Target, a DUF4936 family protein from Roseateles: MNTAGLLPELYVYYRVDAAQAEAALRAFDQAGLGFNGPRLLRREHESPGQQTWMEIHCGAQAQESEAKLAALLAPYISGARHIERFLPLRPAHSPQVKAP

Starting nanobody (VHH): DVQLVESGGGLVQAGGSLRLSCAASGFTNSKPYMYWGRQAPGKGREWVSGIVADDNSTAYASSVKGRFTISRDNAKNTLYLQMNNLKPEDTALYYCAKIELVGLSDDHSTRVNYWGQGTQVTVSS

Modelled complex:
Amino acid sequence: MNTAGLLPELYVYYRVDAAQAEAALRAFDQAGLGFNGPRLLRREHESPGQQTWMEIHCGAQAQESEAKLAALLAPYISGARHIERFLPLRPAHSPQVKAP
Amino acid sequence: DVQLVESGGGLVQAGGSLRLSCAASGFTNSKPYMYWGRQAPGKGREWVSGIVADDNSTAYASSVKGRFTISRDNAKNTLYLQMNNLKPEDTALYYCAKIELVGLSDDHSTRVNYWGQGTQVTVSS
């Protein structure tokens, strides 16, 4: 068994000014994506003043959730928002889902 | 090639109205993501209202919902923000922004954010 039937995943990364990070988190939460929303991560080690964030979008709503967050997070992003598409090679646990 | 120029800001008393305009060069009718943001003195940037592109649906920050209306005139390549019942806390530099999607391949794309210089809105008590 393999990746048959698994949907593409979007890996999205960009930089956020550290001073804007709380506002960006509020905007992320206000997008209201619920359990189907992407997992949000930050790079563990980076220069002061800048954070690198990663969004992982899975499932049938991935394209829609990515577009909505692009619009809502744009004021807080430094530079470009990069989007990479991947197919999973192995099934995993449920996608990262934030509880309400 | 993309250029955004805001206008329509000014001084207005609380309760008043203003209409902001954003003239875009390179803007097309293909569903680009566009939005208004603002930055008050000494504060971070705040998203205000946007066209969230898939079906030209609009969205508003909770602080302005019911008072502000975003619209677009595609013939003039112009984005508008109608601001009613203005409050002193709406005082800020208002800027227009456009998000372009640039595909490098089927598996790689980039969204680039273009910003105008902004137009000042000052609401007196």
């Amino acid at each position: 068994m393999n990746t048959a039937g698994l949907l593409p995943e979007l890996y999205v990364y960009y930089r956020v000014d550290a001073a804007q990070a709380e506002a960006a988190l509020r905007a992320f939460d206000q997008a209201g994506l619920g359990f189907n929303g992407p997992r949000l991560l930050r790079r563990e080690h980076e220069s002061p003043g800048q954070q690198t964030w990663m969004e992982i979008h899975c499932g049938a709503q991935a394209q829609e959730s990515e577009a909505k967050l692009a619009a809502l997070l744009a004021p807080y992003i430094s530079g470009a928002r990069h989007i990479e598409r991947f197919l999973p090679l192995r099934p995993a646990h449920s996608p990262q889902v934030k509880a309400p | 090639d993309v250029q955004l120029v805001e206008s329509g800001g000014g001084l207005v008393q609380a309760g008043g109205s203003l209409r902001l305009s954003c003239a875009a060069s390179g803007f097309t009718n293909s569903k680009p993501y566009m939005y208004w943001g603002r930055q008050a003195p000494g504060k971070g940037r705040e998203w205000v209202s946007g066209i969230v592109a898939d079906d030209n649906s609009t969205a508003y920050a909770s602080s302005v919902k019911g008072r502000f209306t975003i619209s677009r005139d595609n013939a003039k390549n112009t984005l508008y923000l109608q601001m009613n019942n203005l409050k002193p806390e709406d005082t800020a530099l208002y800027y227009c922004a456009k998000i372009e999607l640039v595909g490098l391949s089927d598996d790689h794309s980039t969204r680039v954010n273009y910003w105008g210089q902004g137009t000042q809105v000052t609401v007196s008590s």

The site spanned a helical, alanine-rich stretch of the target, from Glu66 to Tyr76, and a strand from Arg81 to Arg85. The nanobody's CDRs and framework met the helical stretch, while part of CDR3 paired with the strand, backbone to backbone. Residues are numbered sequentially along each chain, not by an antibody scheme. All structures and outcomes here were computed, and none was measured in a lab.

## Round 1: Y35R

Arginine replaced CDR1's Tyr35, which lay against the target's Ala74 and Pro75. The modelled interface deteriorated sharply, and the starting sequence remained the working design. The variant could not be placed reliably, possibly because a charge suited this nonpolar patch poorly.

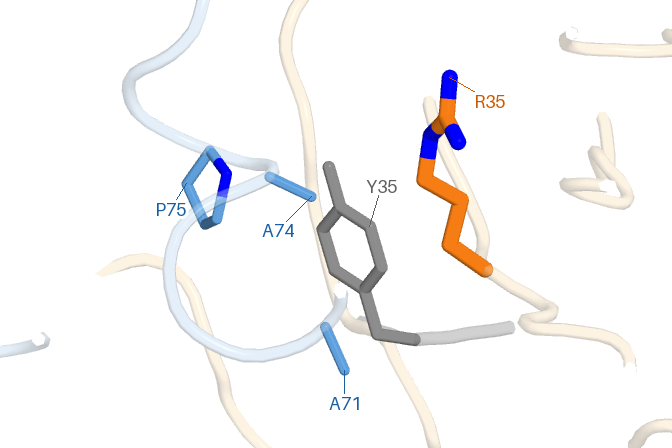
Y35R near target Ala71, Ala74 and Pro75, with the old side chain gray, the new one orange and target residues blue. Dashes in these pictures mark polar contacts in a single prediction; the description keeps to bonds found in a majority of the models.

## Round 2: Y33L

Tyr33 in CDR1, resting on the target's Ala67, became leucine. Predicted affinity was higher, and the change entered the working design. Leu33 touched the same alanine, suggesting that a compact aliphatic group fitted there more comfortably than a ring.

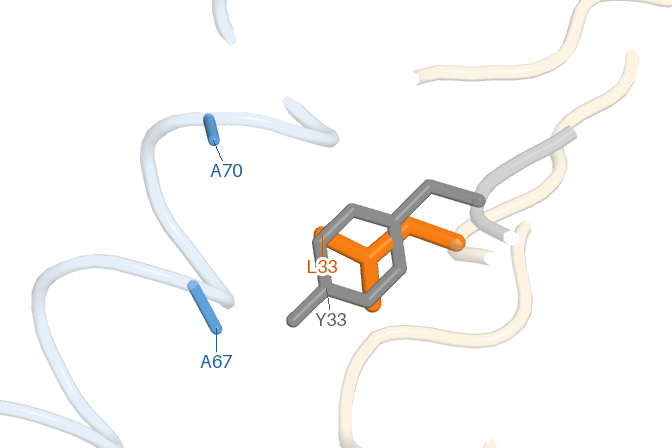
Y33L beside target Ala67 and Ala70.

## Round 3: N113D

CDR3's Asn113, hydrogen-bonded to the backbone of target Ala74, was changed to aspartate. The calculation strongly disfavored this, and asparagine stayed. No dependable binding geometry emerged. Aspartate has a similar shape but cannot donate a hydrogen bond to a backbone carbonyl, which may explain the loss.

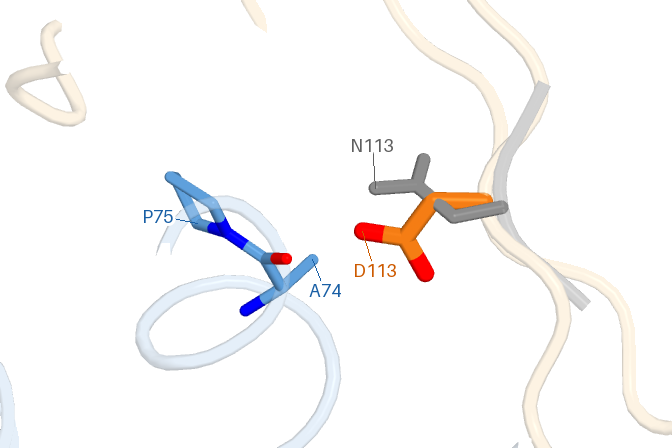
N113D laid onto the earlier design's pose, with target Ala74 and Pro75.

## Round 4: R111Y

Tyrosine was tried at Arg111 in CDR3. The arginine formed a salt bridge with target Glu66, touched Ala70 and Ile83, and paired with the backbone of Arg81 despite their like charges. The modelled interaction became much weaker, so the change was dropped. The variant's placement was uncertain, but losing the salt bridge was a plausible cause.

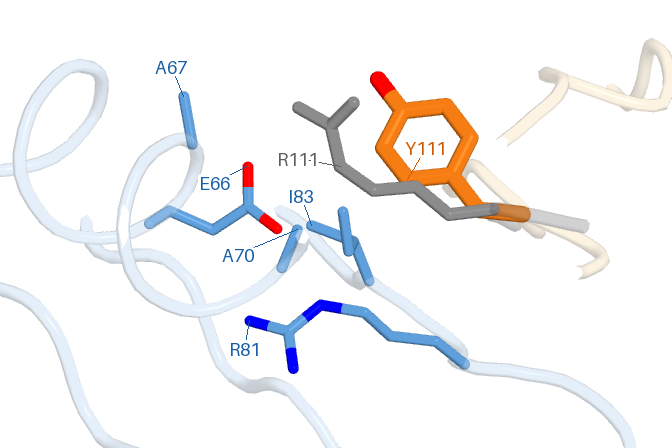
R111Y among target Glu66, Ala67, Ala70, Arg81 and Ile83.

## Round 5: I99Y

Ile99, a CDR3 residue in contact with target Ala74, became tyrosine. Predicted affinity was far lower, and isoleucine was retained. The complex could not be modelled with confidence; the ring may have been too large for the space beside the helix.

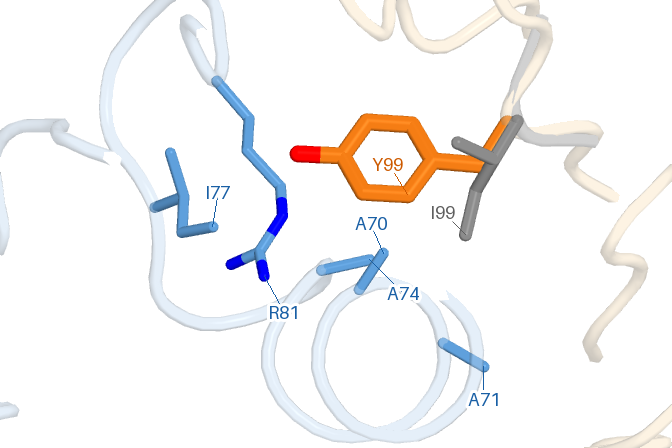
I99Y with target Ala70, Ala71, Ala74, Ile77 and Arg81.

## Round 6: Y35M

Methionine took the place of the binder's Tyr35, over target Ala74 and Pro75. The modelled interface improved, and Met35 joined Leu33 in the working design.

Met35 touched only Pro75, but framework Trp115 now reached target Ala74, and the backbone of framework Arg45 bonded to target Gln20. Some contacts disappeared, including a hydrogen bond from binder Trp47 to the backbone of target Ala71. A flexible, nonpolar chain perhaps let the surrounding surface settle better.

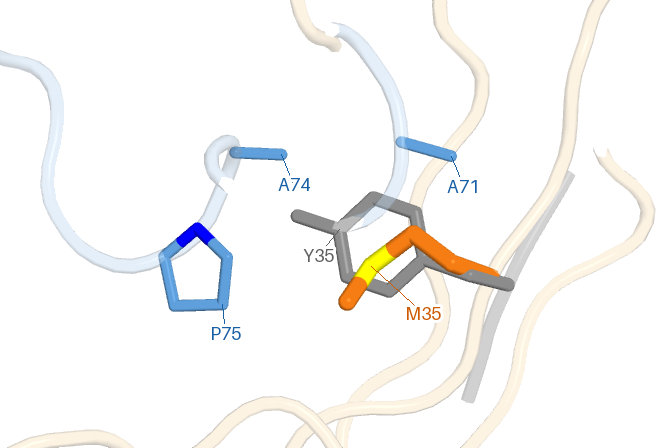
Y35M facing target Ala71, Ala74 and Pro75.

## Round 7: M34Q

Met34 in CDR1, which had no consistent contact with the target, was changed to glutamine. Predicted affinity was essentially unchanged, and methionine stayed. Gln34 made no lasting contact either, probably because this position lay outside the interface.

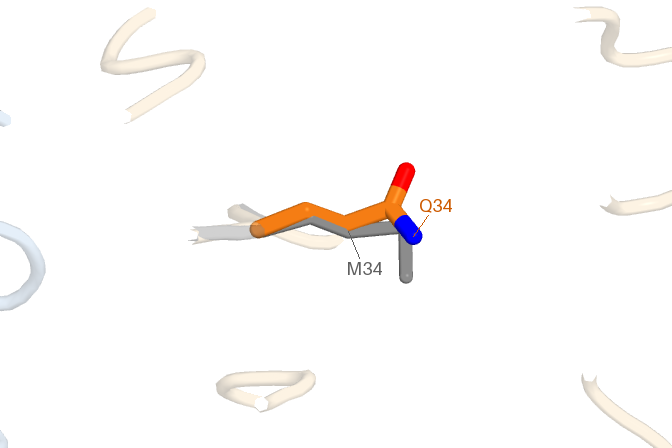
M34Q, with no target residue close enough to draw.

## Round 8: L33Y

The binder's Leu33, against target Ala67, was returned to tyrosine, now with Met35 present. The modelled interaction got much weaker, and leucine was kept. Tyr33 still met Ala67, but binder Ile99 lost its contact with target Ala74. The larger ring may have disturbed the fit further along the helix.

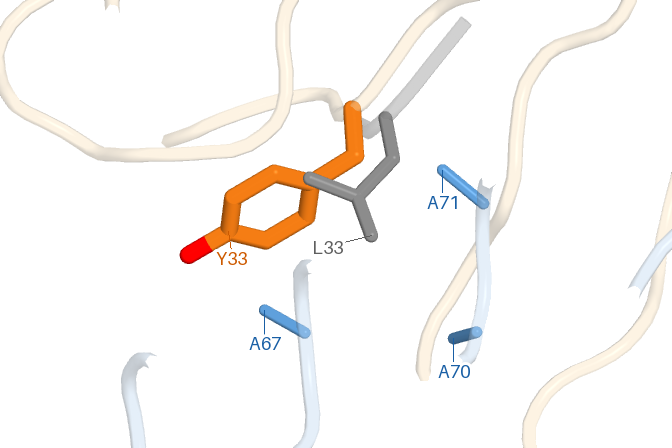
L33Y beside target Ala67, Ala70 and Ala71.

## Round 9: D107Y

Tyrosine replaced CDR3's Asp107, whose backbone was hydrogen-bonded to that of target Arg85. The calculation showed no clear preference, and the working design stood. Tyr107 only grazed target Ile83, Glu84 and Arg85, without the backbone bond, so this end of the pairing seemed to contribute little.

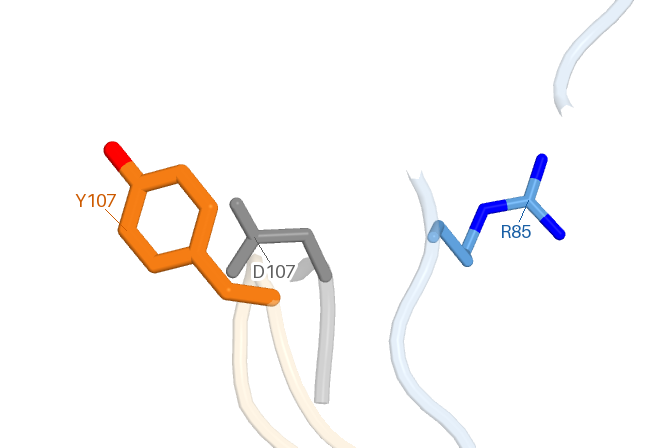
D107Y near target Arg85.

## Round 10: S109D

Ser109 in CDR3, paired through its backbone with target Ile83, became aspartate. The modelled interaction was about as strong as before, and the change was not carried forward. Asp109 kept the pairing, leaned on Ile83 and added a salt bridge to target Arg85. The cost of stripping water from the charges may have cancelled the gain.

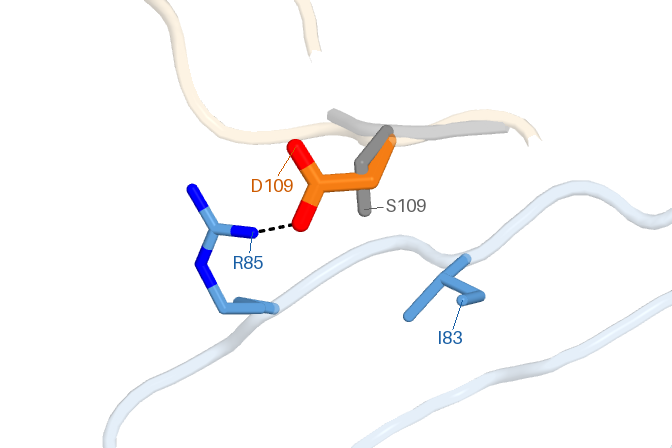
S109D with target Ile83 and Arg85.

## Round 11: R111K

Lysine was substituted for binder Arg111, which spanned the target's helix at Glu66 and Ala70 and its strand at Arg81 and Ile83. Predicted affinity fell steeply, and arginine remained.

Lys111 preserved the salt bridge and strand contacts but no longer lay snugly against Glu66 or Ala70, and binder Ile99 lost touch with target Ala74. Charge alone was apparently insufficient without arginine's reach and flat guanidinium group.

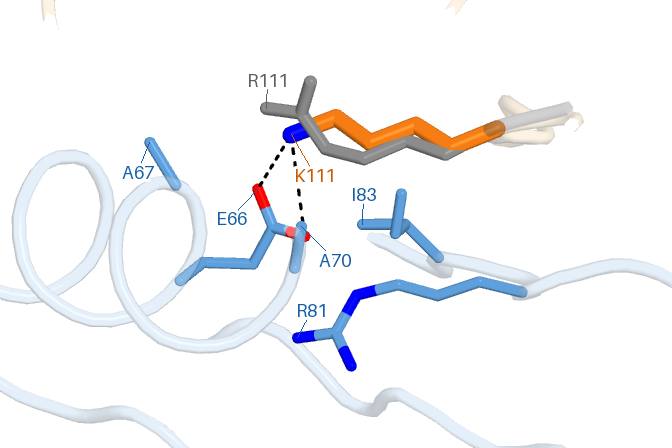
R111K among target Glu66, Ala67, Ala70, Arg81 and Ile83.

## Round 12: L33W

Leu33, the binder's contact with target Ala67, was changed to tryptophan. This was heavily disfavored by the calculation and set aside. Trp33 touched target Ala70 as well as Ala67, but binder Val52 came away from target Lys68, and binder Arg111 lost its close fit against Glu66. As with tyrosine, extra bulk seemed to come at the neighbors' expense.

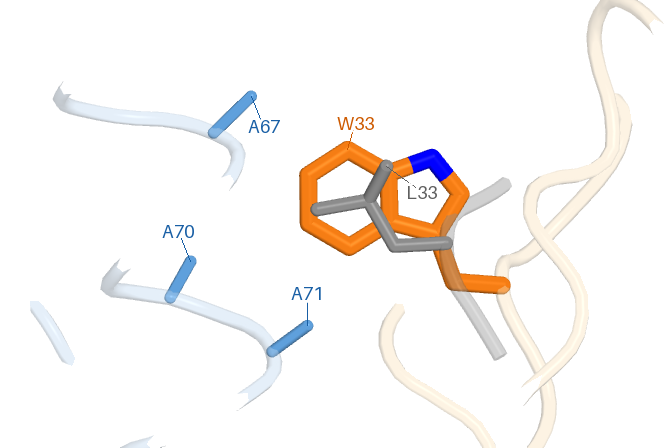
L33W beside target Ala67, Ala70 and Ala71.

## Round 13: G103P

Proline replaced Gly103, a CDR3 residue with no persistent target contact. The modelled interaction got stronger, and the working design took up the change.

Pro103 also stayed clear of the target. Further along the loop, however, His108 regained a hydrogen bond to target His82, and Thr110 a contact with target Ala80, both lost in round 6. Proline restricts the backbone, so it may have steadied CDR3 in a shape suited to the strand.

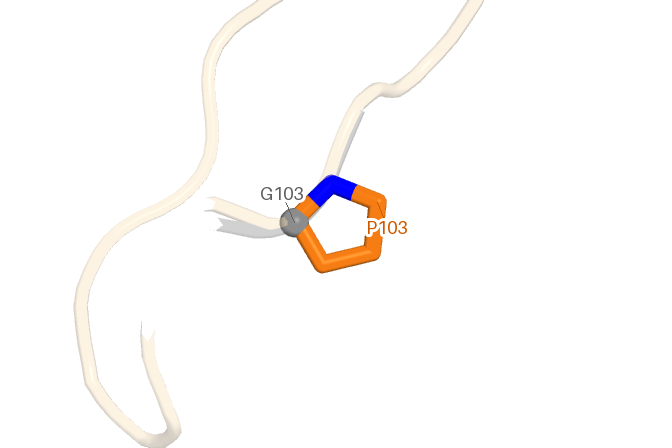
G103P, with no target residue near enough to show.

## Round 14: M35F

The binder's Met35, lying on target Pro75, became phenylalanine. Predicted affinity was lower, so methionine stayed. Like the original tyrosine, Phe35 covered target Ala74 and Pro75, and the bond from binder Trp47 to target Ala71 returned. Framework Trp115 lost contact with Pro75, however, and framework Ser62 lost its bond to target Gln30. A rigid ring here probably competed with the framework's fit.

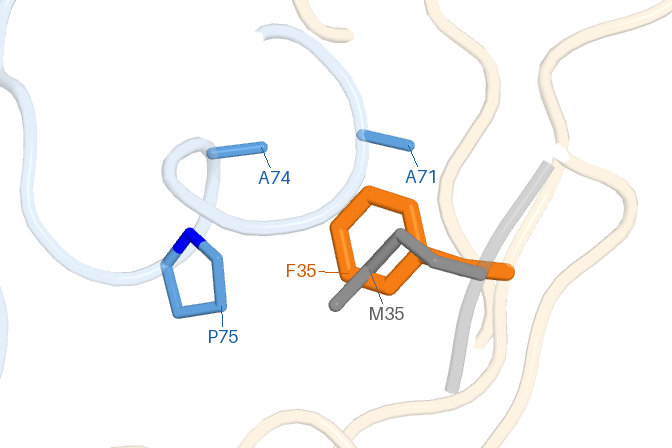
M35F facing target Ala71, Ala74 and Pro75.

## Round 15: D107N

Binder Asp107, the backbone partner of target Arg85, was changed to asparagine. The modelled interface held about level, and aspartate was retained. Asn107 made the same backbone bond. Together with round 9, this suggested that the negative charge was dispensable.

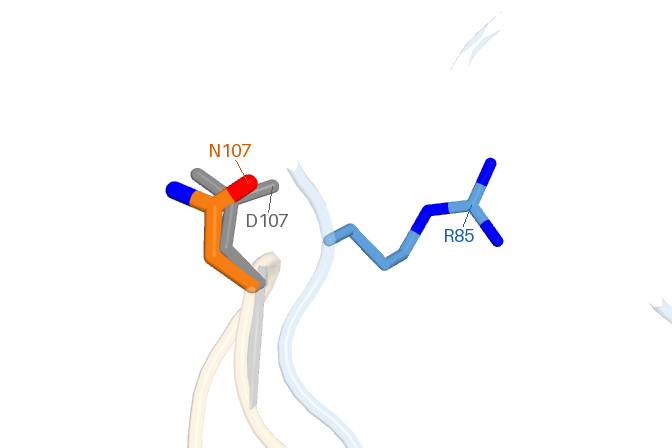
D107N near target Arg85.

## Round 16: I99W

Tryptophan was tried at binder Ile99, by now nestled against target Ala70, Ala71 and Ala74. The modelled interface deteriorated badly, and the change was discarded.

Trp99 bonded to the backbone of target Ala70 and reached Ile77 and Arg81. Meanwhile, framework Arg45, Trp47 and Ser62 lost their backbone bonds to target Gln20, Tyr76 and Gln30, respectively. The large ring may have levered the framework away, consistent with the result for tyrosine.

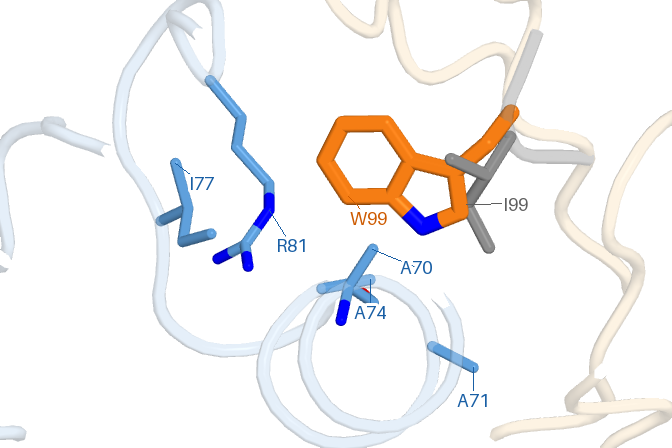
I99W with target Ala70, Ala71, Ala74, Ile77 and Arg81.

## Round 17: R111Y

With Met35 and Pro103 in the binder, tyrosine again replaced Arg111, still salt-bridged to target Glu66 and lying along the strand. Predicted affinity was much lower, and arginine was kept.

This time the variant could be placed. Tyr111 touched the same target residues but offered Glu66 a hydrogen bond instead of a salt bridge, and binder Thr110 slipped off target Ala80 and His82. Taken with lysine, this implied a need for both arginine's charge and its shape.

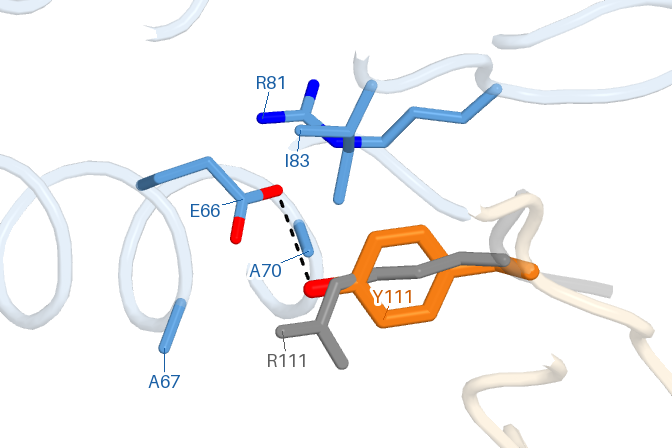
R111Y alongside target Glu66, Ala67, Ala70, Arg81 and Ile83.

## The resulting design

The best design of the series carried Y33L, Y35M and G103P. Its interface was modelled with confidence, and its predicted affinity was far higher than at the start.

Final nanobody: DVQLVESGGGLVQAGGSLRLSCAASGFTNSKPLMMWGRQAPGKGREWVSGIVADDNSTAYASSVKGRFTISRDNAKNTLYLQMNNLKPEDTALYYCAKIELVPLSDDHSTRVNYWGQGTQVTVSS

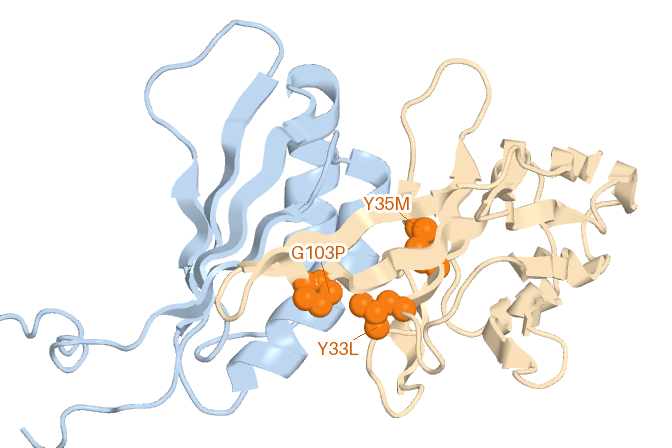
The whole final complex, with the target pale blue, the binder pale orange and side chains that differ from the start as orange spheres.

## What the target wants from a binder

Against the target's helix, the predictions favored medium-sized, nonpolar binder side chains: Leu33 on Ala67, Met35 on Pro75, and Ile99 on Ala70, Ala71 and Ala74. Aromatic rings were disfavored at each position, even when they touched more of the target, as was arginine at 35. The binder's Arg45, Trp47 and Trp115 completed the modelled surface around target Pro75.

Among polar contacts, the calculation strongly favored keeping binder Arg111 opposite target Glu66, and binder Asn113 on the backbone of target Ala74. Even their close relatives, lysine and aspartate, fared poorly.

Along the target's strand, binder residues 107, 109 and 111 paired through their backbones, and the side chains tried at 107 and 109 made little difference. The predictions also favored proline over glycine at binder position 103, probably because it supported the loop from outside the interface.